# Side-chain swaps in a minibinder against a DUF2513 protein

Our target was a DUF2513 domain-containing protein from Lachnospiraceae.

Target sequence: MKLNPDCIRDILLVVEEIPDINHHWRFDKETVPELLPNYSFDEVMYHIRQCQLNEFFFQASCNITGTCYTISDLSPKGHEFLANIRNDSFYNKVKDIGTELGVQSLKDLTQIALSAASLVIKSHFNLP

Starting minibinder: SAEALALLFENEEQVDAFRQQVVEALREIGRKYGKPKKAQRIIRVAEEAFEEVKAIVRKRNAQ

Co-folded model of the target and the binder:
Amino acid sequence: MKLNPDCIRDILLVVEEIPDINHHWRFDKETVPELLPNYSFDEVMYHIRQCQLNEFFFQASCNITGTCYTISDLSPKGHEFLANIRNDSFYNKVKDIGTELGVQSLKDLTQIALSAASLVIKSHFNLP
Amino acid sequence: SAEALALLFENEEQVDAFRQQVVEALREIGRKYGKPKKAQRIIRVAEEAFEEVKAIVRKRNAQ
């Protein structure tokens, strides 16, 4: 499935907003439509997996059948990435750079986001 | 803005260290995806931004 940065950002925002001190957060067929209504279940589960593999979660596990993710918190890396893409103007620049360079992985998009503060200063960044 | 970014740095050496990280990351990504000329164009934009940041840090620290 093609990487969708919008889905990544929305997943991280949901995980950040959940005050579950003594409980893990569940993402399954029942909760995903409520939490992330703009995306299909399959798209959300794919992108949760991508976030997990890129170490954006403090603790995350999937059940054996692949139908439920349990997530406890964002990792320090996840918080830092989200802080960099929370602003729409900055986020759009990160996406534009990723598209221009043909980036296909969350690892490389993360590197752009963490590096892109200087690129936002030149708000006239225009790629063909 | 350049002023906002300059607040993250105490001196020009810190700006240069961060600039080098940004440049190296963009160059590696450009090579990986076969876009070295586009990456270099983006790098030039980034380097111009870092020169503005250094000027702000330099002026701030000259007092």
């Amino acid at each position: 499935m093609k990487l969708n940065p919008d889905c990544i950002r929305d997943i991280l925002l949901v995980v950040e907003e959940i005050p579950d001190i003594n409980h893990h957060w569940r993402f399954d067929k029942e909760t995903v439509p409520e939490l992330l209504p703009n995306y299909s279940f399959d798209e959300v589960m794919y992108h949760i997996r991508q976030c997990q593999l890129n170490e954006f979660f403090f603790q995350a596990s999937c059940n054996i059948t692949g139908t439920c993710y349990t997530i406890s918190d964002l990792s320090p890396k996840g918080h830092e990435f989200l802080a960099n893409i929370r602003n729409d103007s900055f986020y759009n620049k990160v996406k534009d750079i990723g598209t221009e360079l043909g980036v296909q992985s969350l690892k490389d998009l993360t590197q752009i986001a963490l590096s892109a503060a200087s690129l936002v200063i030149k708000s006239h960044f225009n790629l063909p | 803005s350049a002023e906002a970014l300059a607040l993250l740095f105490e001196n020009e050496e810190q700006v240069d260290a961060f600039r080098q990280q940004v440049v190296e990351a963009l160059r590696e990504i450009g090579r990986k995806y076969g876009k070295p000329k586009k990456a270099q164009r983006i790098i030039r934009v980034a380097e111009e931004a870092f020169e503005e940041v250094k000027a702000i840090v330099r002026k701030r620290n000259a007092q």

Every structure and binding outcome here came from prediction, and none was measured.

## Trial 1

We began with Phe18→Ile, Glu48→Asp and Glu52→Ala in the binder, and computed binding stayed about level. On helix 2, Phe18 had grazed target Leu114, whereas Ile18 settled against Ala116. On helix 3, Asp48 lost a faint contact with target Lys122, and Ala52 gave up a salt bridge to it. The binder also shifted, so new contacts may have offset the losses. The starting sequence remained the working design.

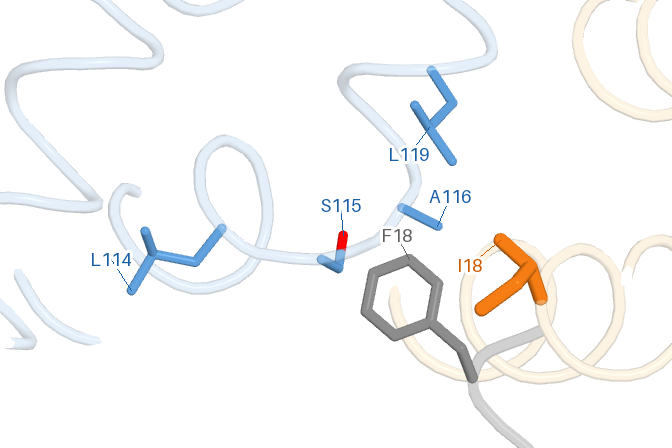
Phe18→Ile, with the old side chain gray, the new one orange, and target Leu114, Ser115, Ala116 and Leu119 blue. The close-ups each come from a single predicted structure, whose polar contacts are dashed; the discussion ignores those that don't recur across predictions.

## Trial 2

Next came Leu5→Phe and Phe50→His, and the pair ranked higher. On helix 1, Leu5 had lain against target Ala117, Ser118 and Ile121, while Phe5 kept only Ser118. On helix 3, Phe50 had also touched that serine, but His50 found no stable partner. So the contacts thinned, which did not explain the gain. Both swaps entered the working design.

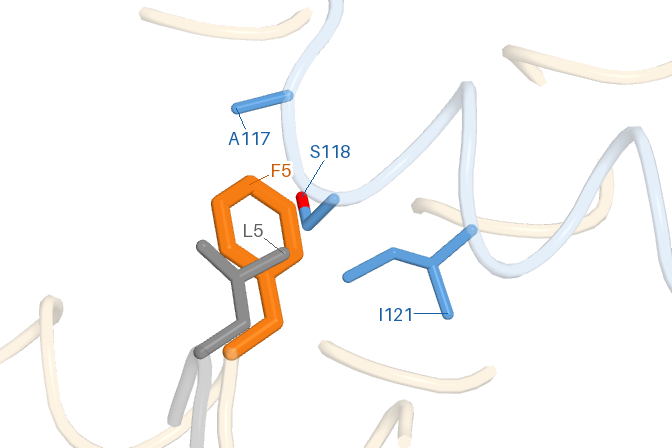
Leu5→Phe beside target Ala117, Ser118 and Ile121.

## Trial 3

With Phe18→Arg and Ile29→Met, both on helix 2, computed binding went down. Arg18 skimmed target Leu114 and Ser115 just as phenylalanine had, and Met29 kept isoleucine's contacts with target Leu101, Asp108, Gln111 and Ile112. Unchanged partners told us little, though these more flexible side chains may have cost more to hold in place. Neither was kept.

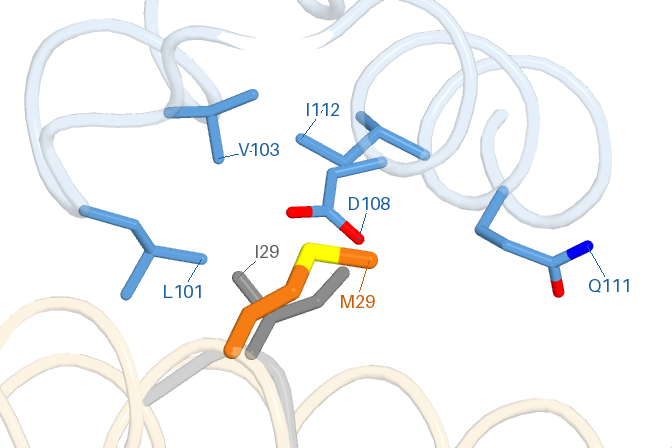
Ile29→Met among target Leu101, Val103, Asp108, Gln111 and Ile112.

## Trial 4

Lys32→Tyr and Lys35→Trp came out far behind in the prediction. Lys32, on helix 2, had formed a salt bridge with target Asp108, and Lys35, in the following loop, had rested on target Leu101. The variant could not be placed reliably. Losing the charge pair, adding aromatic bulk, or both could have been responsible, and the working design stood.

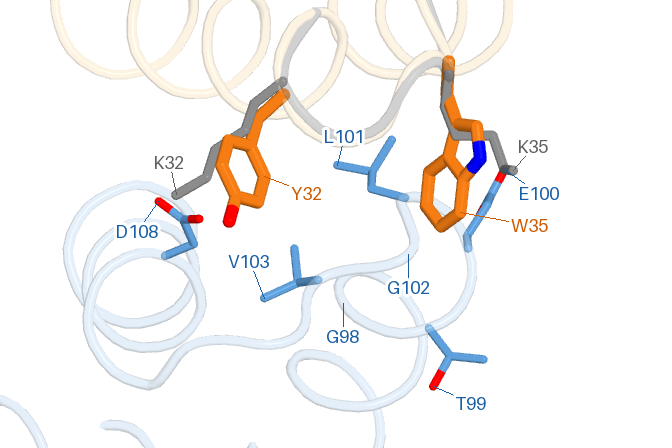
Lys32→Tyr and Lys35→Trp overlaid on the earlier pose, near target Leu101 and Asp108.

## Trial 5

For Phe18→Lys, Val45→Thr and Ala49→Gly, the predicted effect was positive. Where Phe18 had only brushed the target, Lys18 donated a hydrogen bond to the Leu114 backbone. On helix 3, Thr45 traded valine's glancing contact with target Leu127 for packing against Lys122, while Gly49 largely let go of that lysine.

Elsewhere, binder His50 gained a hydrogen bond to target Ser118, and binder Val22 reached the same serine, though packing on target Gln111 was lost. The new polar contacts plausibly helped, but no swap could take the credit alone. All three were carried forward.

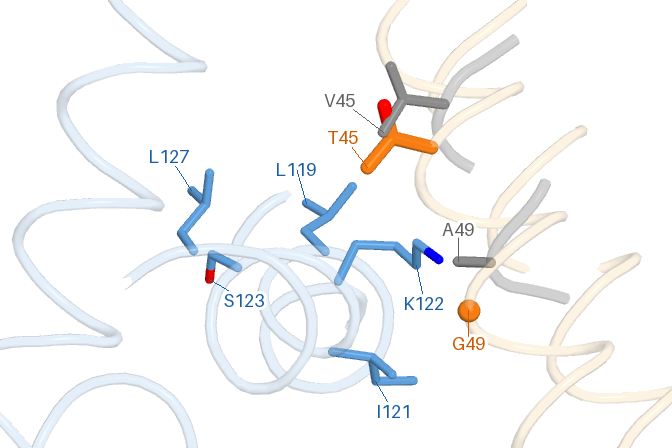
Val45→Thr and Ala49→Gly near target Leu119, Ile121, Lys122 and Leu127.

## Trial 6

Leu8→Gln, Lys35→Gln and Ile42→Leu came out ahead in the prediction. Position 8, on helix 1, had no lasting target contact either way, and Gln35 leaned on target Leu101 as lysine had. On helix 3, Leu42 kept target Leu101 but exchanged Ile97 for Leu119.

Further along, binder Thr45 moved from target Lys122 to Leu119, and binder Glu52 and Val53 picked up target Lys122 and Ile121, respectively. Leucine branches farther from the backbone than isoleucine, which may have seated this helix better against those nonpolar side chains. The three swaps joined the working design together.

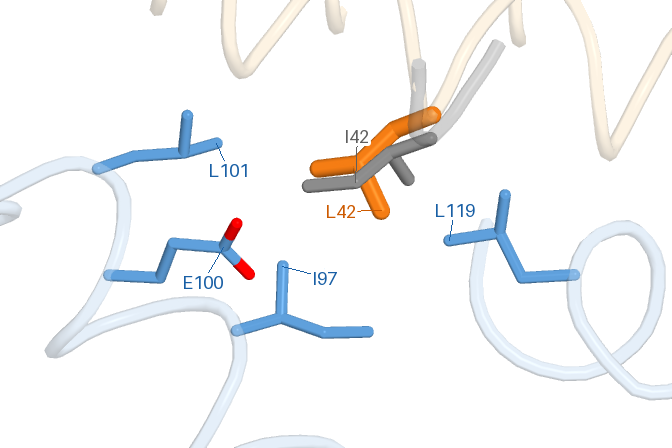
Ile42→Leu among target Ile97, Glu100, Leu101 and Leu119.

## Trial 7

Ala4→Thr, Val22→Phe and Lys32→Pro ranked far lower, and the prediction gave no dependable pose. Ala4, on helix 1, had made no steady contact, but Val22 had fitted against target Ser115 and Ser118, where a phenyl ring might have been too big. Proline removed the charge facing target Asp108 and could also have distorted helix 2. The set was dropped.

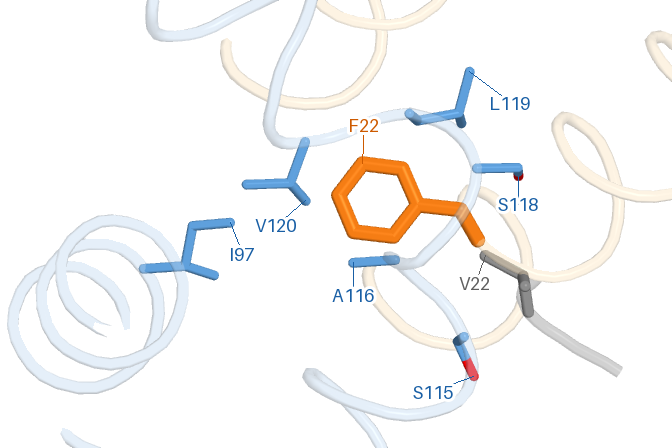
Val22→Phe near target Ser115, Ala116, Ser118 and Leu119.

## Trial 8

Leu42→Ile, Gly49→Ala and His50→Phe restored three starting residues, and computed binding went down sharply. Ile42 added target Ile97, and Ala49 pressed on target Ile121 and Lys122, where glycine had hardly reached. Phe50 still touched target Ser118 but could not hydrogen-bond to it.

Meanwhile, binder Lys18 lost its bond to the target backbone, and binder Val22 and Thr45 left target Ser118 and Leu119, respectively. Extra local packing apparently came at the expense of the wider fit. The working design was unchanged.

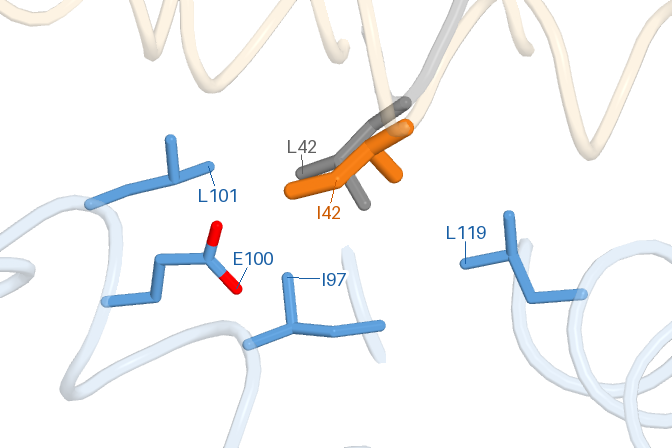
Leu42→Ile beside target Ile97, Glu100, Leu101 and Leu119.

## Trial 9

The predicted effect of Phe5→Met, Ile29→Ala and Ala46→Gly was strongly negative. In the working design, Phe5 now lay against target Ala117, Ile121 and Leu127; methionine reached only Ser118. Ala29 kept just a trace of isoleucine's packing on target Leu101 and lost Asp108, while Gly46, on helix 3, lost target Ser118. The binder changed position, perhaps because all three helices had shed nonpolar surface. None of this was retained.

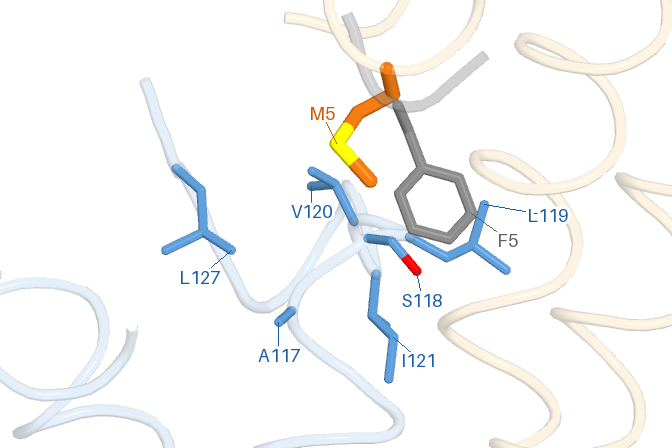
Phe5→Met near target Ala117, Ser118, Ile121 and Leu127.

## Trial 10

Phe5→Tyr with Leu42→Ile ranked much lower. Tyr5 held target Ala117 and Ile121 but exchanged Leu127 for Ser118, and Ile42 exchanged target Leu119 for Ile97. Binder Lys18, Val22 and Thr45 lost the same contacts as in trial 8. That repetition cast suspicion on the shared isoleucine, although tyrosine's hydroxyl might also have suited its nonpolar surroundings poorly. Both swaps were set aside.

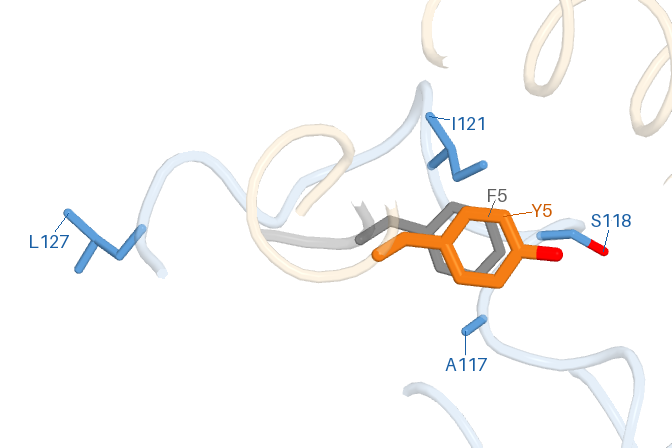
Phe5→Tyr beside target Ala117, Ser118, Ile121 and Leu127.

## Trial 11

After Tyr33→Leu and Leu42→Val, computed binding fell a long way. Consider what Tyr33 had been doing from helix 2: it lay along target Gly102, Val103, Gln104 and Asp108, and hydrogen-bonded to both Asp108 and the Gln104 backbone. Leucine, with neither ring nor hydroxyl, kept only Val103.

The shorter Val42 touched target Ile97 and Leu119 but lost Leu101, as did binder Ile29. Either swap could have loosened this end of the interface, and neither went forward.

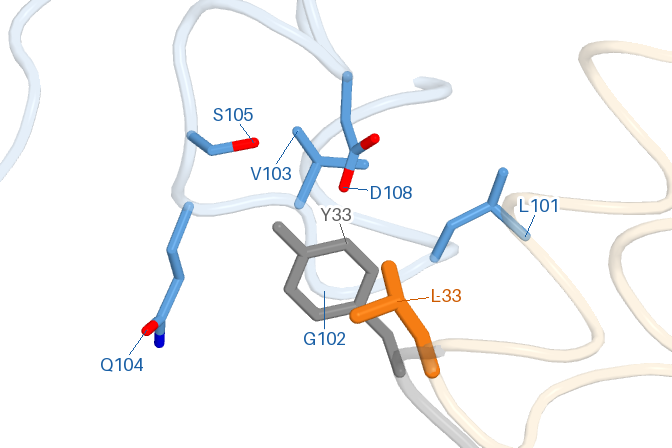
Tyr33→Leu beside target Gly102, Val103, Gln104 and Asp108.

## Trial 12

Phe5→Ile, Ile29→Lys and Ala39→Leu finished far behind in the prediction. With no trustworthy pose, we had only the old contacts to reason from. Ile5 removed the ring lying on target Ala117, Ile121 and Leu127. Lys29 brought a charge near target Leu101, possibly a poor trade even with Asp108 close by. Leu39 added bulk on helix 3, where alanine had just grazed that same leucine. The working design stayed.

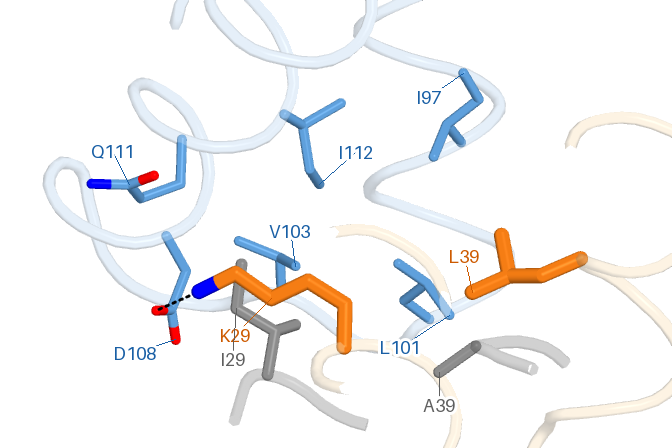
Ile29→Lys and Ala39→Leu near target Ile97, Leu101, Asp108 and Ile112.

## Trial 13

Ala39→Asp and Glu48→Pro had a large negative predicted effect, leaving the binder's placement uncertain. The old residues had only brushed target Leu101 and Lys122, respectively, so lost contacts explained little. More plausibly, aspartate put a charge beside a greasy side chain, or proline, which lacks a backbone amide hydrogen, disrupted helix 3. Both were discarded.

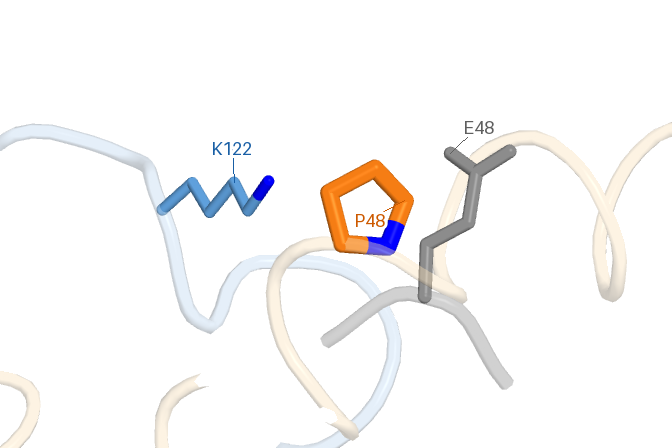
Glu48→Pro overlaid on the earlier pose, beside target Lys122.

## Trial 14

With Gln35→Asp, Lys38→Arg and Leu42→Val, the design ranked far lower, and no convincing complex emerged. Gln35 and Leu42 had both rested on target Leu101, and Lys38, on helix 3, against target Glu100. Arginine preserved the charge, so an acid near Leu101 or a shorter side chain at binder position 42 seemed likelier causes, though this trial could not separate them. Nothing was carried over.

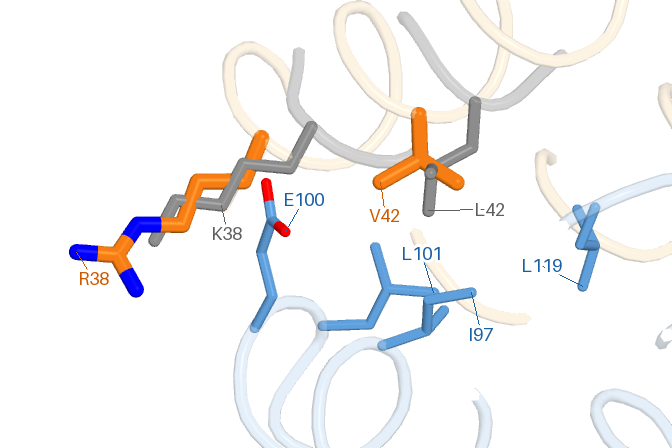
Leu42→Val and Lys38→Arg near target Ile97, Glu100, Leu101 and Leu119.

## Trial 15

Ser1→Pro, Arg41→Phe and Glu48→Asp sent computed binding steeply down, with no reliable pose to inspect. Ser1, at the binder's tip, and Glu48 had touched the target only lightly. Arg41, on helix 3, had formed a salt bridge with target Glu100, which phenylalanine could not supply. That was the most evident loss, though not a proven cause. The working design held.

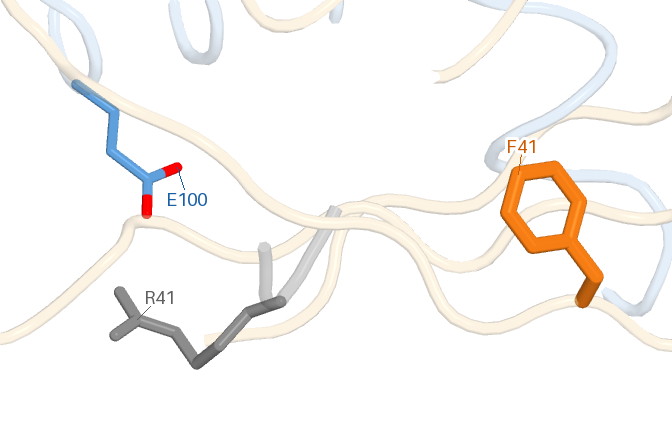
Arg41→Phe overlaid on the earlier pose, beside target Glu100.

## Trial 16

Leu42→Ile, Arg44→Gln and His50→Phe came out a long way behind in the prediction. Position 44, on helix 3, had no steady partner before or after. Ile42 again traded target Leu119 for Ile97, and Phe50 forfeited the hydrogen bond to target Ser118. Binder Lys18, Val22 and Glu52 also lost their respective contacts with target Leu114, Ser118 and Lys122. Small changes in shape and polarity seemed to spread across the interface, and the swaps were not kept.

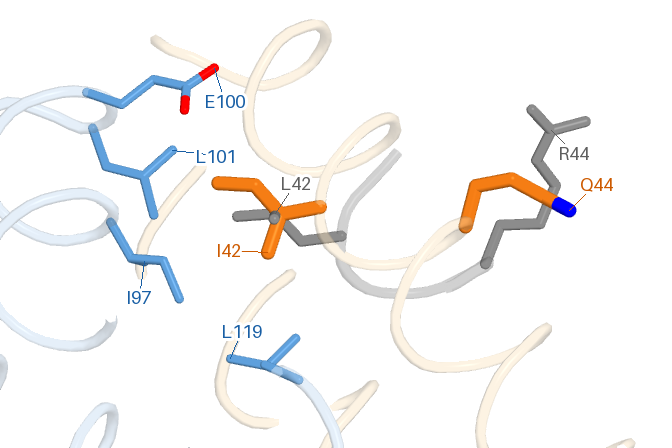
Leu42→Ile and Arg44→Gln near target Ile97, Glu100, Leu101 and Leu119.

## What this target wants from a binder

The best design overall came from trial 6 and ranked far higher than the start. It carried Leu5→Phe, Leu8→Gln, Phe18→Lys, Lys35→Gln, Ile42→Leu, Val45→Thr, Ala49→Gly and Phe50→His.

Final sequence: SAEAFALQFENEEQVDAKRQQVVEALREIGRKYGQPKKAQRLIRTAEEGHEEVKAIVRKRNAQ

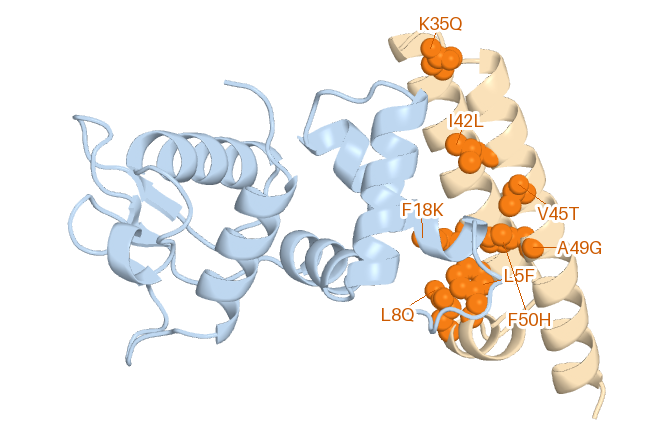
The final complex, with the target pale blue, the binder pale orange and side chains that differ from the start as orange spheres.

Because swaps always came in groups, the lessons for single positions remained inferences. The predictions favored closely fitted nonpolar side chains on the binder: Phe5 against target Ala117, Ile121 and Leu127, a compact Val22 against Ser115 and Ser118, Ile29 on Leu101, and Leu42 spanning Leu101 and Leu119.

Around these, they favored matched polar groups. Binder Tyr33 hydrogen-bonded to target Gln104 and Asp108, binder Lys18 to the Leu114 backbone, and binder His50 to Ser118. Positive charges at binder positions 32 and 41 paired with target Asp108 and Glu100.

And what should a binder avoid? The predictions went against variants that removed those salt bridges or hydrogen bonds, replaced Leu42 with isoleucine or valine, put a large ring at position 22, brought acids near target Leu101, or placed proline within a helix.